# Designing a minibinder against an HMA domain protein

The target was an HMA domain protein, represented by this sequence: MSNSRAEFTVSKDADGETIEDALHEREGVQLAAFDPETGLVEVRHGEALISTEEIESTVRELGYDVE

The starting minibinder was: SRRVLSEIANLLFAVLDVAIKKFPDIEVISEARRTLLKAFERAKNGELSEEQYRRKLRRLFGSMEKIFKDFGIDVEKDLGAKKEMNRVEELLNQ

Predicted complex (target, then binder):
Amino acid sequence: MSNSRAEFTVSKDADGETIEDALHEREGVQLAAFDPETGLVEVRHGEALISTEEIESTVRELGYDVE
Amino acid sequence: SRRVLSEIANLLFAVLDVAIKKFPDIEVISEARRTLLKAFERAKNGELSEEQYRRKLRRLFGSMEKIFKDFGIDVEKDLGAKKEMNRVEELLNQ
Repeated sequence: MSNSRAEFTVSKDADGETIEDALHEREGVQLAAFDPETGLVEVRHGEALISTEEIESTVRELGYDVE
Repeated sequence: SRRVLSEIANLLFAVLDVAIKKFPDIEVISEARRTLLKAFERAKNGELSEEQYRRKLRRLFGSMEKIFKDFGIDVEKDLGAKKEMNRVEELLNQ
């Protein structure tokens, strides 16, 4: 049984530790990783527990533009 | 301390290696191991402070707990790794 993958980009200057902490606190988020070289955020999640839209909103509430 | 963080990382590697061997089709387990390896190598190269490395290890431990729960993997019965996971939690709380 595979999980869904969400991918989106934030600024390379973003605080990856804060982003990863916030995402890992969400029910349904299994693994979140920020790449400071590209600004890419990759998230493995259970769609039934948290949608891609909710994941992106979590990051926007931290103050980041999500693309 | 760096010795404590090295022990945590080694325990997490051991658990992930067993999990990958027993559940090779669950891709997110392999992804967790690659994430751990990247953090480990950055710490060895002096690219992470002790605080940054501990923070990454704590998140990975939490990720592993969620992954095992979501896929119905019993740490004791399926992996024989309950003691390892308990030890990691103990060390992270120091």

Every structure and binding outcome described here was predicted by computation, and none was measured.

## 1. Lys66 to Trp

The first step swapped Lys66 to Trp in the binder's third helix, and the variant ranked far lower than the starting design. The lysine had formed hydrogen bonds with the target's backbone at His24, Arg26 and Val29, whereas tryptophan found no lasting partner. A flexible chain ending in an amino group can serve neighboring carbonyl oxygens in a way that a rigid indole probably could not. The starting sequence remained the working design.

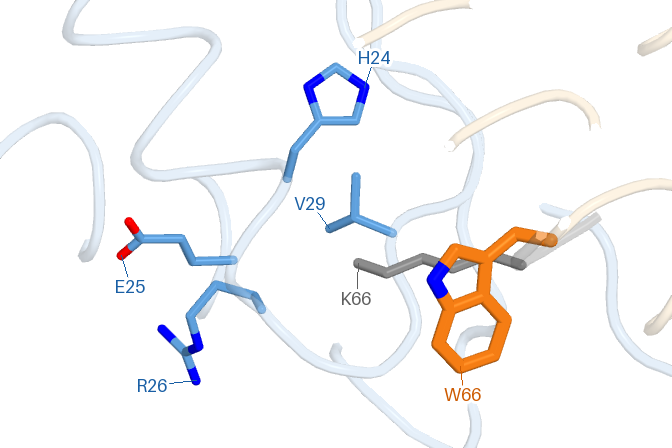
Lys66 to Trp is shown with the old side chain in gray, the new one in orange, and target residues His24, Glu25, Arg26 and Val29 in blue. Dashes in these pictures mark polar contacts in a single prediction; the text counts only contacts that most of the models share.

## 2. Ala32 to Leu and Lys83 to Glu

Swapping Ala32 to Leu in helix 2 and Lys83 to Glu in helix 5 left the ranking essentially unchanged. Leucine rested against the target's Leu31, which alanine had only grazed, while position 83 had no stable contact with the target in either form. The added hydrophobic contact brought no evident benefit in this pairing, and neither swap was kept.

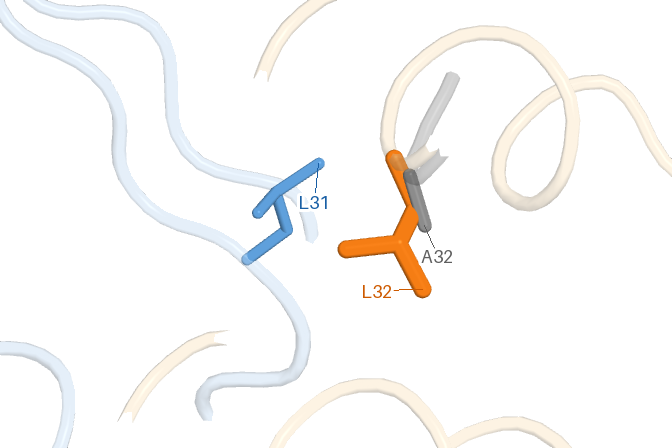
Binder swap Ala32 to Leu is shown beside target Leu31.

## 3. Thr35 to Val

Thr35 to Val, in helix 2, was superior by the score. Threonine had scarcely reached the target's Leu31, but valine nestled against it. The two side chains have nearly the same shape, so replacing a hydroxyl with a methyl group probably gave the leucine a more suitable nonpolar neighbor. A salt bridge also appeared between binder Lys38 and target Asp35 and may have contributed. This variant became the working design.

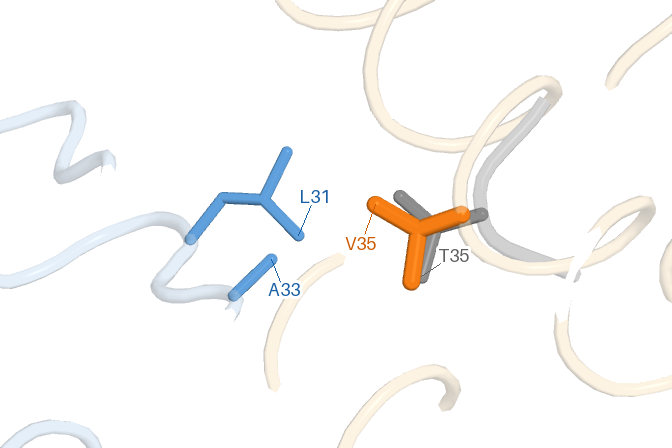
Binder swap Thr35 to Val appears with target Leu31 and Ala33.

## 4. Arg59 to Met and Lys66 to Gly

Two swaps in helix 3, Arg59 to Met and Lys66 to Gly, were predicted to destabilize the complex severely. Arg59 had formed salt bridges with the target's Glu17, Glu20 and Asp21 and lain against its His24, while Lys66 had bonded to the target's backbone. The variant could not be placed reliably on the target, so its contacts were unknown. Removing two positive, hydrogen-bonding side chains was a plausible cause, though their effects could not be separated. Both swaps were dropped.

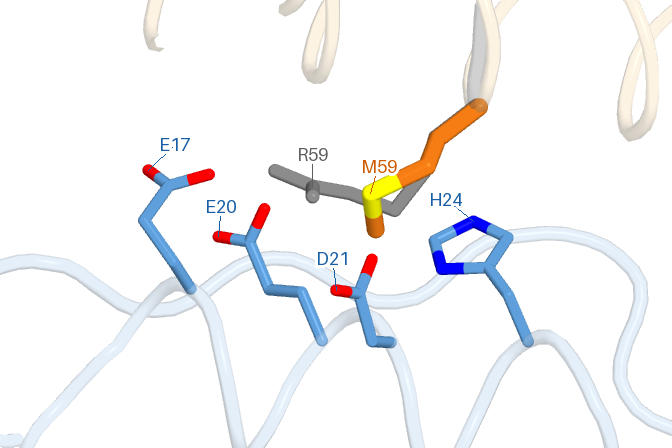
Arg59 to Met is shown with the variant overlaid on the earlier design's pose, beside target Glu17, Glu20, Asp21 and His24.

## 5. Lys56 to Arg

With Lys56 to Arg in helix 3, the binder ranked lower than the working design. Lysine had paired with both Glu17 and Glu20 of the target. Arginine still lay against Glu17 and kept that salt bridge, but lost the one to Glu20. Since the charge was the same, the broader guanidinium group may simply have fitted less well between the two acids. Lys56 stayed.

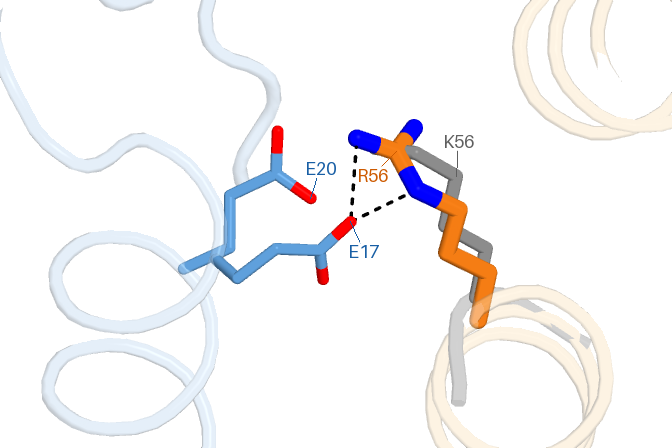
Binder swap Lys56 to Arg is drawn with target Glu17 and Glu20.

## 6. Glu27 to Gln and Val28 to Asp

Changing Glu27 to Gln and Val28 to Asp, both in helix 2, was expected to hurt binding greatly. Glu27's salt bridge to target Arg44 dwindled to a faint contact. Asp28 formed its own bridge to Arg44 and a hydrogen bond to target Asn3, but gave up valine's packing against target Leu31 and Arg44. In helix 3, binder Arg55 and Arg59 also lost their snug fit against target Glu17 and Asp21, respectively. The new polar contacts apparently did not repay these losses, and the pair was discarded.

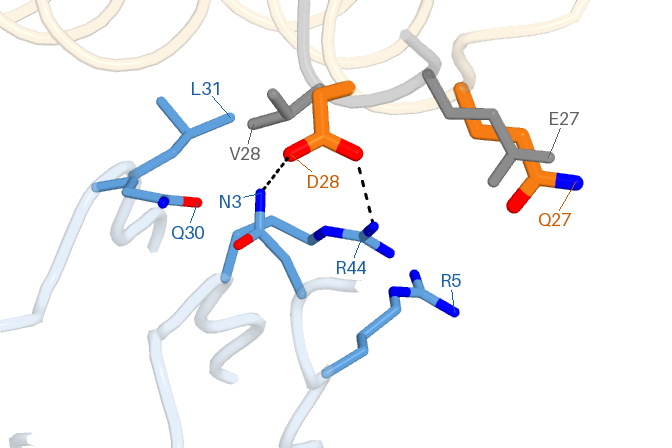
Val28 to Asp and Glu27 to Gln are shown among target Asn3, Arg5, Gln30, Leu31 and Arg44.

## 7. Ala81 to Lys

Ala81 to Lys, in helix 5, made no appreciable difference to the score. Neither side chain engaged the target persistently, so the added charge presumably had nothing there to act on. The working design kept its alanine.

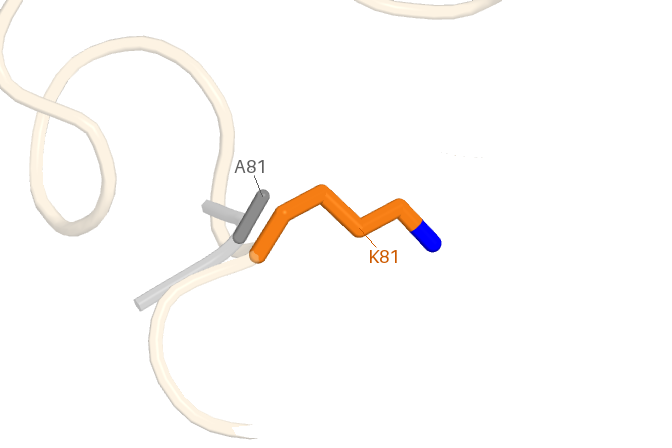
Binder swap Ala81 to Lys is shown, with no target residue near enough to draw.

## 8. Leu91 to Ile

This step swapped Leu91 to Ile, also in helix 5, and the variant ranked about level with the working design. The position had no regular partner on the target before or after, which was consistent with a neutral exchange of similar hydrophobic residues. The swap was not adopted.

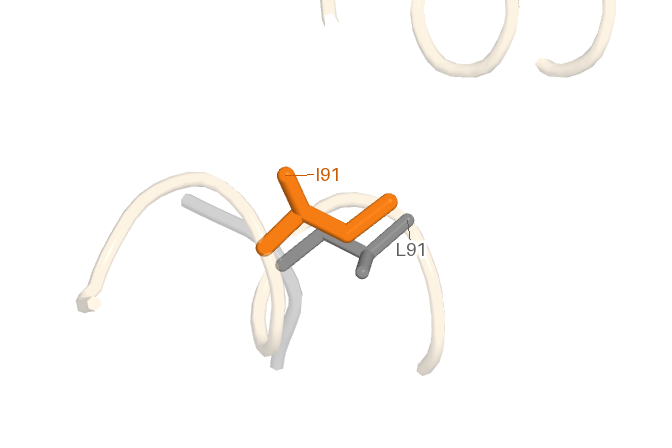
Binder swap Leu91 to Ile appears without target residues, none being close enough.

## 9. Arg59 to Ser

Arg59 to Ser, in helix 3, was far inferior by the score. Serine made a hydrogen bond to target His24 but replaced none of the salt bridges to target Glu17, Glu20 and Asp21. Binder Lys56 also let go of Glu17, although binder Arg55 gained a bridge to it. As a single swap, this showed that position 59 mattered in its own right, probably because the acidic patch called for a long, positive side chain. Serine was rejected.

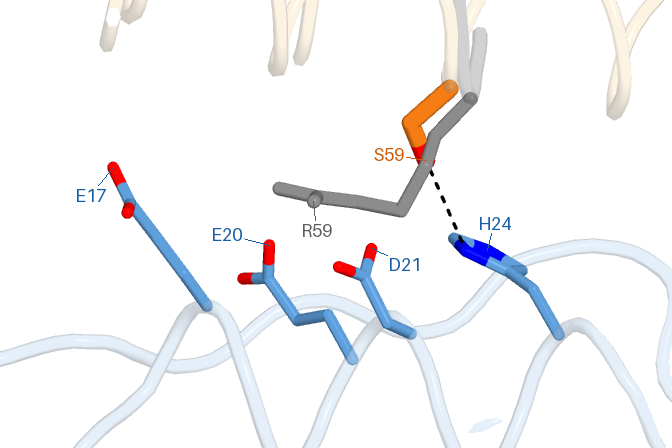
Binder swap Arg59 to Ser is shown with target Glu17, Glu20, Asp21 and His24.

## 10. Glu31 to Trp and Phe71 to Leu

Together, Glu31 to Trp in helix 2 and Phe71 to Leu in helix 3 were predicted to destabilize the complex. Glu31 had formed salt bridges with target Arg5 and Arg44, while tryptophan spread across the target's Leu31, Ala33, Glu42, Val43 and Arg44. Position 71 only skimmed the target in either form.

Elsewhere, binder Lys66, Ile67 and Asp70 gained contacts, but binder Glu27 lost its bridge to Arg44, and binder Val28 and Val35 came away from target Leu31. The large ring may have cost more in charge pairing and existing packing than it returned, though its effect was not isolated. Neither swap was retained from this step.

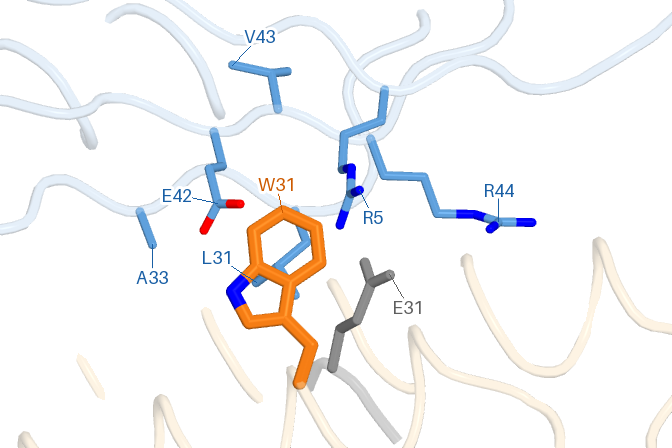
Binder swap Glu31 to Trp is drawn with target Arg5, Leu31, Ala33, Glu42, Val43 and Arg44.

## 11. Val28 to Leu

Val28 to Leu, in helix 2, was expected neither to help nor to hurt. Leucine preserved the contacts with target Leu31 and Arg44 and also reached target Gln30. Binder Gln52 settled against target Glu17, while binder Glu27 lost its salt bridge to Arg44. The gains and the loss may have offset each other, and valine was kept.

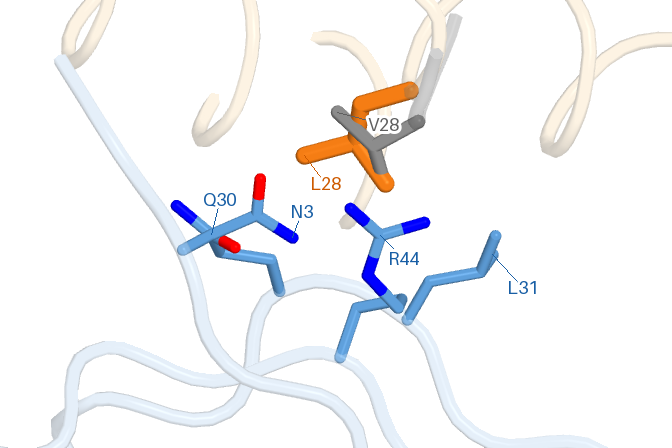
Binder swap Val28 to Leu appears among target Asn3, Gln30, Leu31 and Arg44.

## 12. Gln52 to Tyr and Ile67 to Val

A variant carrying Gln52 to Tyr and Ile67 to Val, both in helix 3, ranked far lower. Each position turned a marginal contact into a closer one, Tyr52 with target Glu17 and Val67 with target Gln30. Binder Lys56, however, lost its packing and salt bridge with Glu17, while binder Arg55 gained a bridge there. Tyrosine may have displaced the lysine, but the contacts did not readily explain so large a drop. Both swaps were set aside.

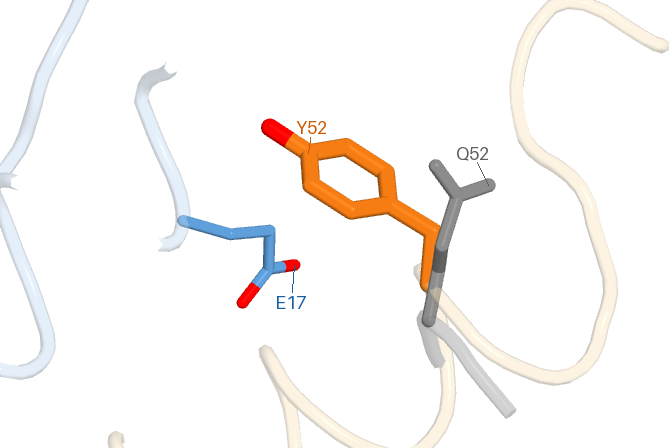
Binder swap Gln52 to Tyr is shown next to target Glu17.

## 13. Asn10 to Glu

The ranking held about steady when Asn10 was swapped to Glu in helix 1. Neither the amide nor the acid maintained contact with the target, which likely explained the indifference to charge. The working design was left as it stood.

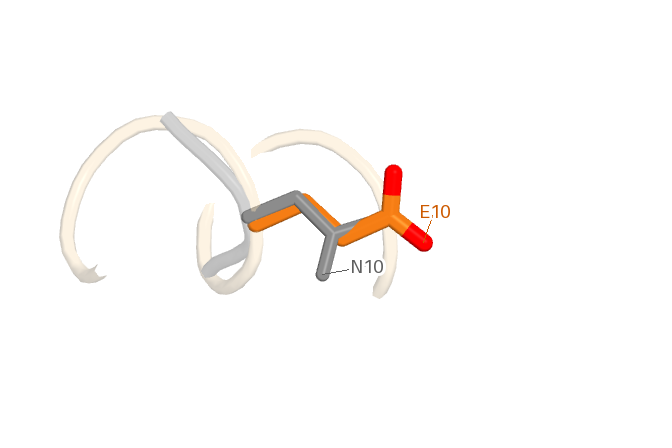
Binder swap Asn10 to Glu is shown with no target residue in drawing range.

## 14. Glu27 to Asp

Glu27 to Asp, in helix 2, was about equal by the score. Although shorter by a methylene group, aspartate still formed the salt bridge to target Arg44. This suggested that the exact length mattered little while the carboxylate could reach its partner. Glu27 remained in place.

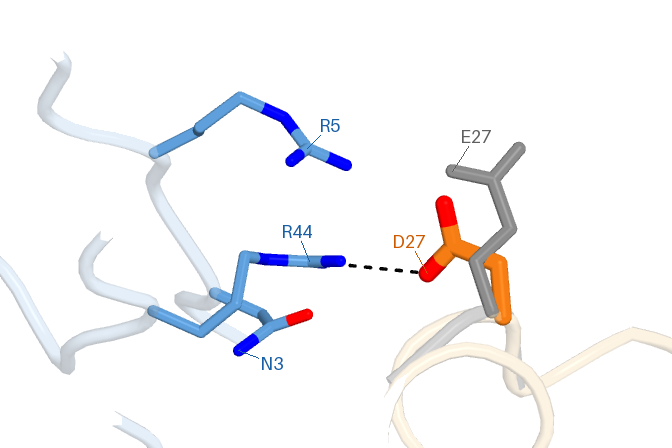
Binder swap Glu27 to Asp is drawn with target Asn3, Arg5 and Arg44.

## 15. Val35 to Ala and Ile67 to Tyr

Combining Val35 to Ala in helix 2 with Ile67 to Tyr in helix 3 was expected to hurt binding badly. Val35 had leaned on target Leu31, and Ile67 had brushed target Gln30. The prediction gave no trustworthy arrangement for the new complex. Alanine may have been too small to reach the leucine, or tyrosine too bulky for its site, but neither could be blamed alone. The pair was dropped.

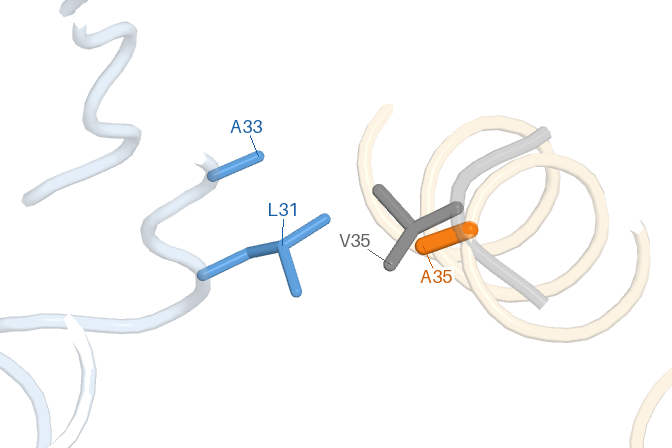
Binder swap Val35 to Ala appears with target Leu31 and Ala33.

## 16. Ser63 to Arg and Phe71 to Leu

Ser63 to Arg and Phe71 to Leu, both in helix 3, were together predicted to stabilize the complex. Serine had made hydrogen bonds to target His24 and the backbone of target Gln30. Arginine instead lay along the target's His24 and Leu31, a reminder that its long side chain offers packing surface as well as charge. Position 71 stayed at the fringe, with leucine just grazing Gln30.

Binder Glu27 and Val28 gained packing with target Arg44 and Gln30, respectively. In exchange, binder Glu31 lost its bridge to target Arg5, binder Arg55 its bridge to target Asp21, and binder Val35 its packing with Leu31. Binder Glu47 also came near the similarly charged target Glu37. The contacts made Arg63 the likelier source of the net gain, but no variant tested it alone. Both swaps entered the working design.

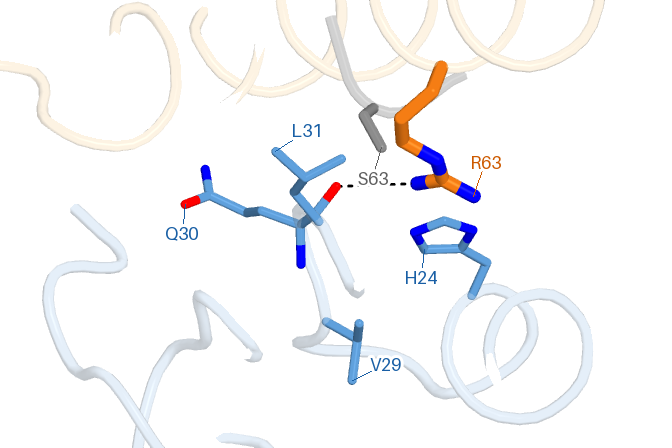
Binder swap Ser63 to Arg is shown with target His24, Val29, Gln30 and Leu31.

## 17. Arg59 to Lys

With Arg59 to Lys in helix 3, the binder ranked higher than the updated working design. Arginine had by now rested against target Glu17 and bridged to target Glu20 and Asp21, whereas lysine kept only the bridge to Asp21. Preserving the positive charge probably explained why the swap was tolerated, but the contacts did not explain the improvement. Lys59 was carried forward.

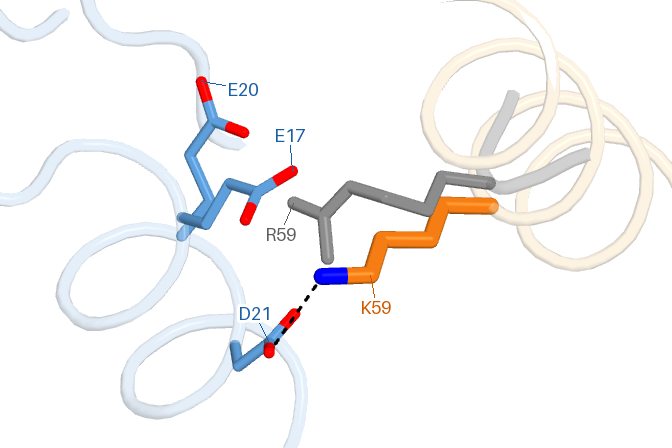
Binder swap Arg59 to Lys is drawn beside target Glu17, Glu20 and Asp21.

## 18. Lys59 to Thr and Arg63 to Met

The helix 3 swaps Lys59 to Thr and Arg63 to Met proved far inferior by the score. Lys59 had paired with target Asp21, and Arg63 had combined its packing against target His24 and Leu31 with a hydrogen bond to the His24 backbone. No dependable binding geometry emerged for the variant. Threonine cannot form a salt bridge and methionine's side chain cannot donate that hydrogen bond, so either loss may have contributed. Neither swap was kept.

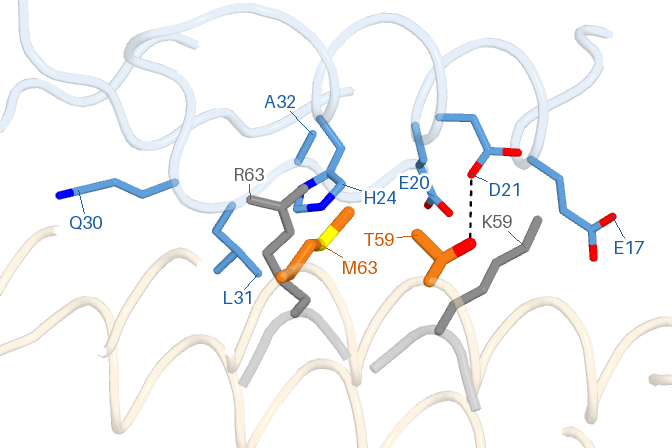
Arg63 to Met and Lys59 to Thr appear with target Glu17, Glu20, Asp21, His24, Gln30, Leu31 and Ala32.

## 19. Glu27 to Thr and Ile67 to His

Swapping Glu27 to Thr in helix 2 and Ile67 to His in helix 3 was predicted to destabilize the complex greatly. Glu27 had lain against target Arg44 in a salt bridge, while Ile67 had made only light contact with target Gln30 and Leu31. The variant's placement was too uncertain to reveal new contacts. Losing the acid or introducing a polar ring could each have been responsible, and both swaps were rejected.

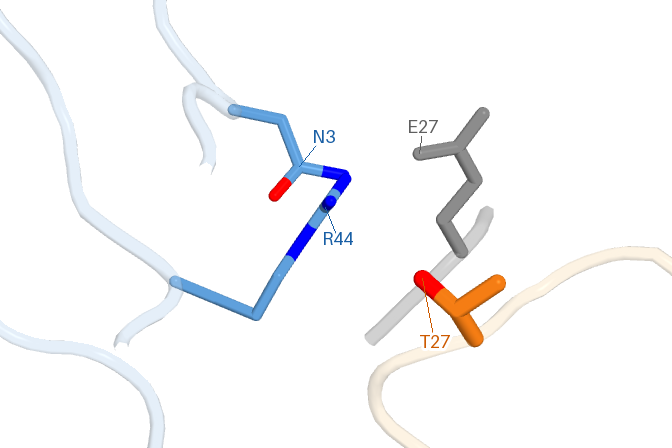
Binder swap Glu27 to Thr is shown with target Asn3 and Arg44.

## What the target wanted from a binder

The best design came from step 17 and ranked far higher than the start. It carried Thr35 to Val, Arg59 to Lys, Ser63 to Arg and Phe71 to Leu, and its interface was predicted with confidence.

Its sequence was: SRRVLSEIANLLFAVLDVAIKKFPDIEVISEARRVLLKAFERAKNGELSEEQYRRKLRKLFGRMEKIFKDLGIDVEKDLGAKKEMNRVEELLNQ

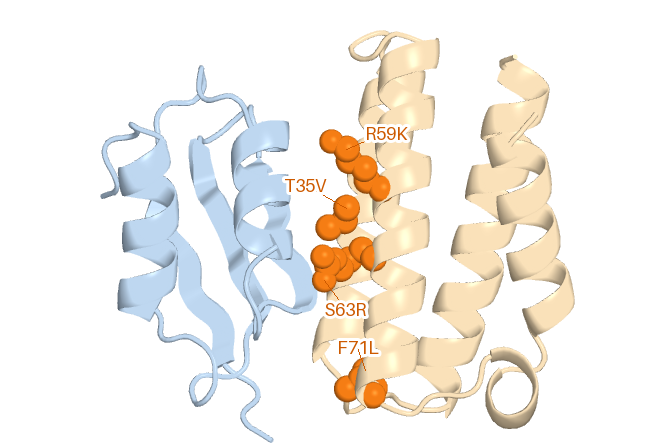
The whole final complex is shown with the target in pale blue, the binder in pale orange, and side chains that differ from the start as orange spheres.

The predictions favored an interface carried by binder helices 2 and 3. On helix 3, they preferred long, positive side chains, with Arg55 paired with target Glu17, Lys59 paired with target Asp21, and Arg63 lying across target His24 and Leu31. The evidence was clearest at position 59, where lysine outranked arginine and every variant with an uncharged residue fell far behind. Lysine was also preferred to arginine at 56 and to tryptophan at 66, although neither position was among the final design's main contacts.

On helix 2, the favored design set the acids Glu27 and Glu31 against target Arg44, and Lys38 against target Asp35. Aspartate served about equally well at 27. Position 28 suited a moderate hydrophobic side chain, valine or leucine, beside target Leu31. Valine was favored over threonine at 35, though its contact with that leucine later faded.

The predictions argued against removing the positive charge at 59. Paired swaps also suggested, less conclusively, avoiding the loss of either acid at 27 or 31, an acid at 28, or a replacement for Ile67. Swaps in helices 1 and 5 offered no predicted gain, and extra packing was no guarantee of a higher rank.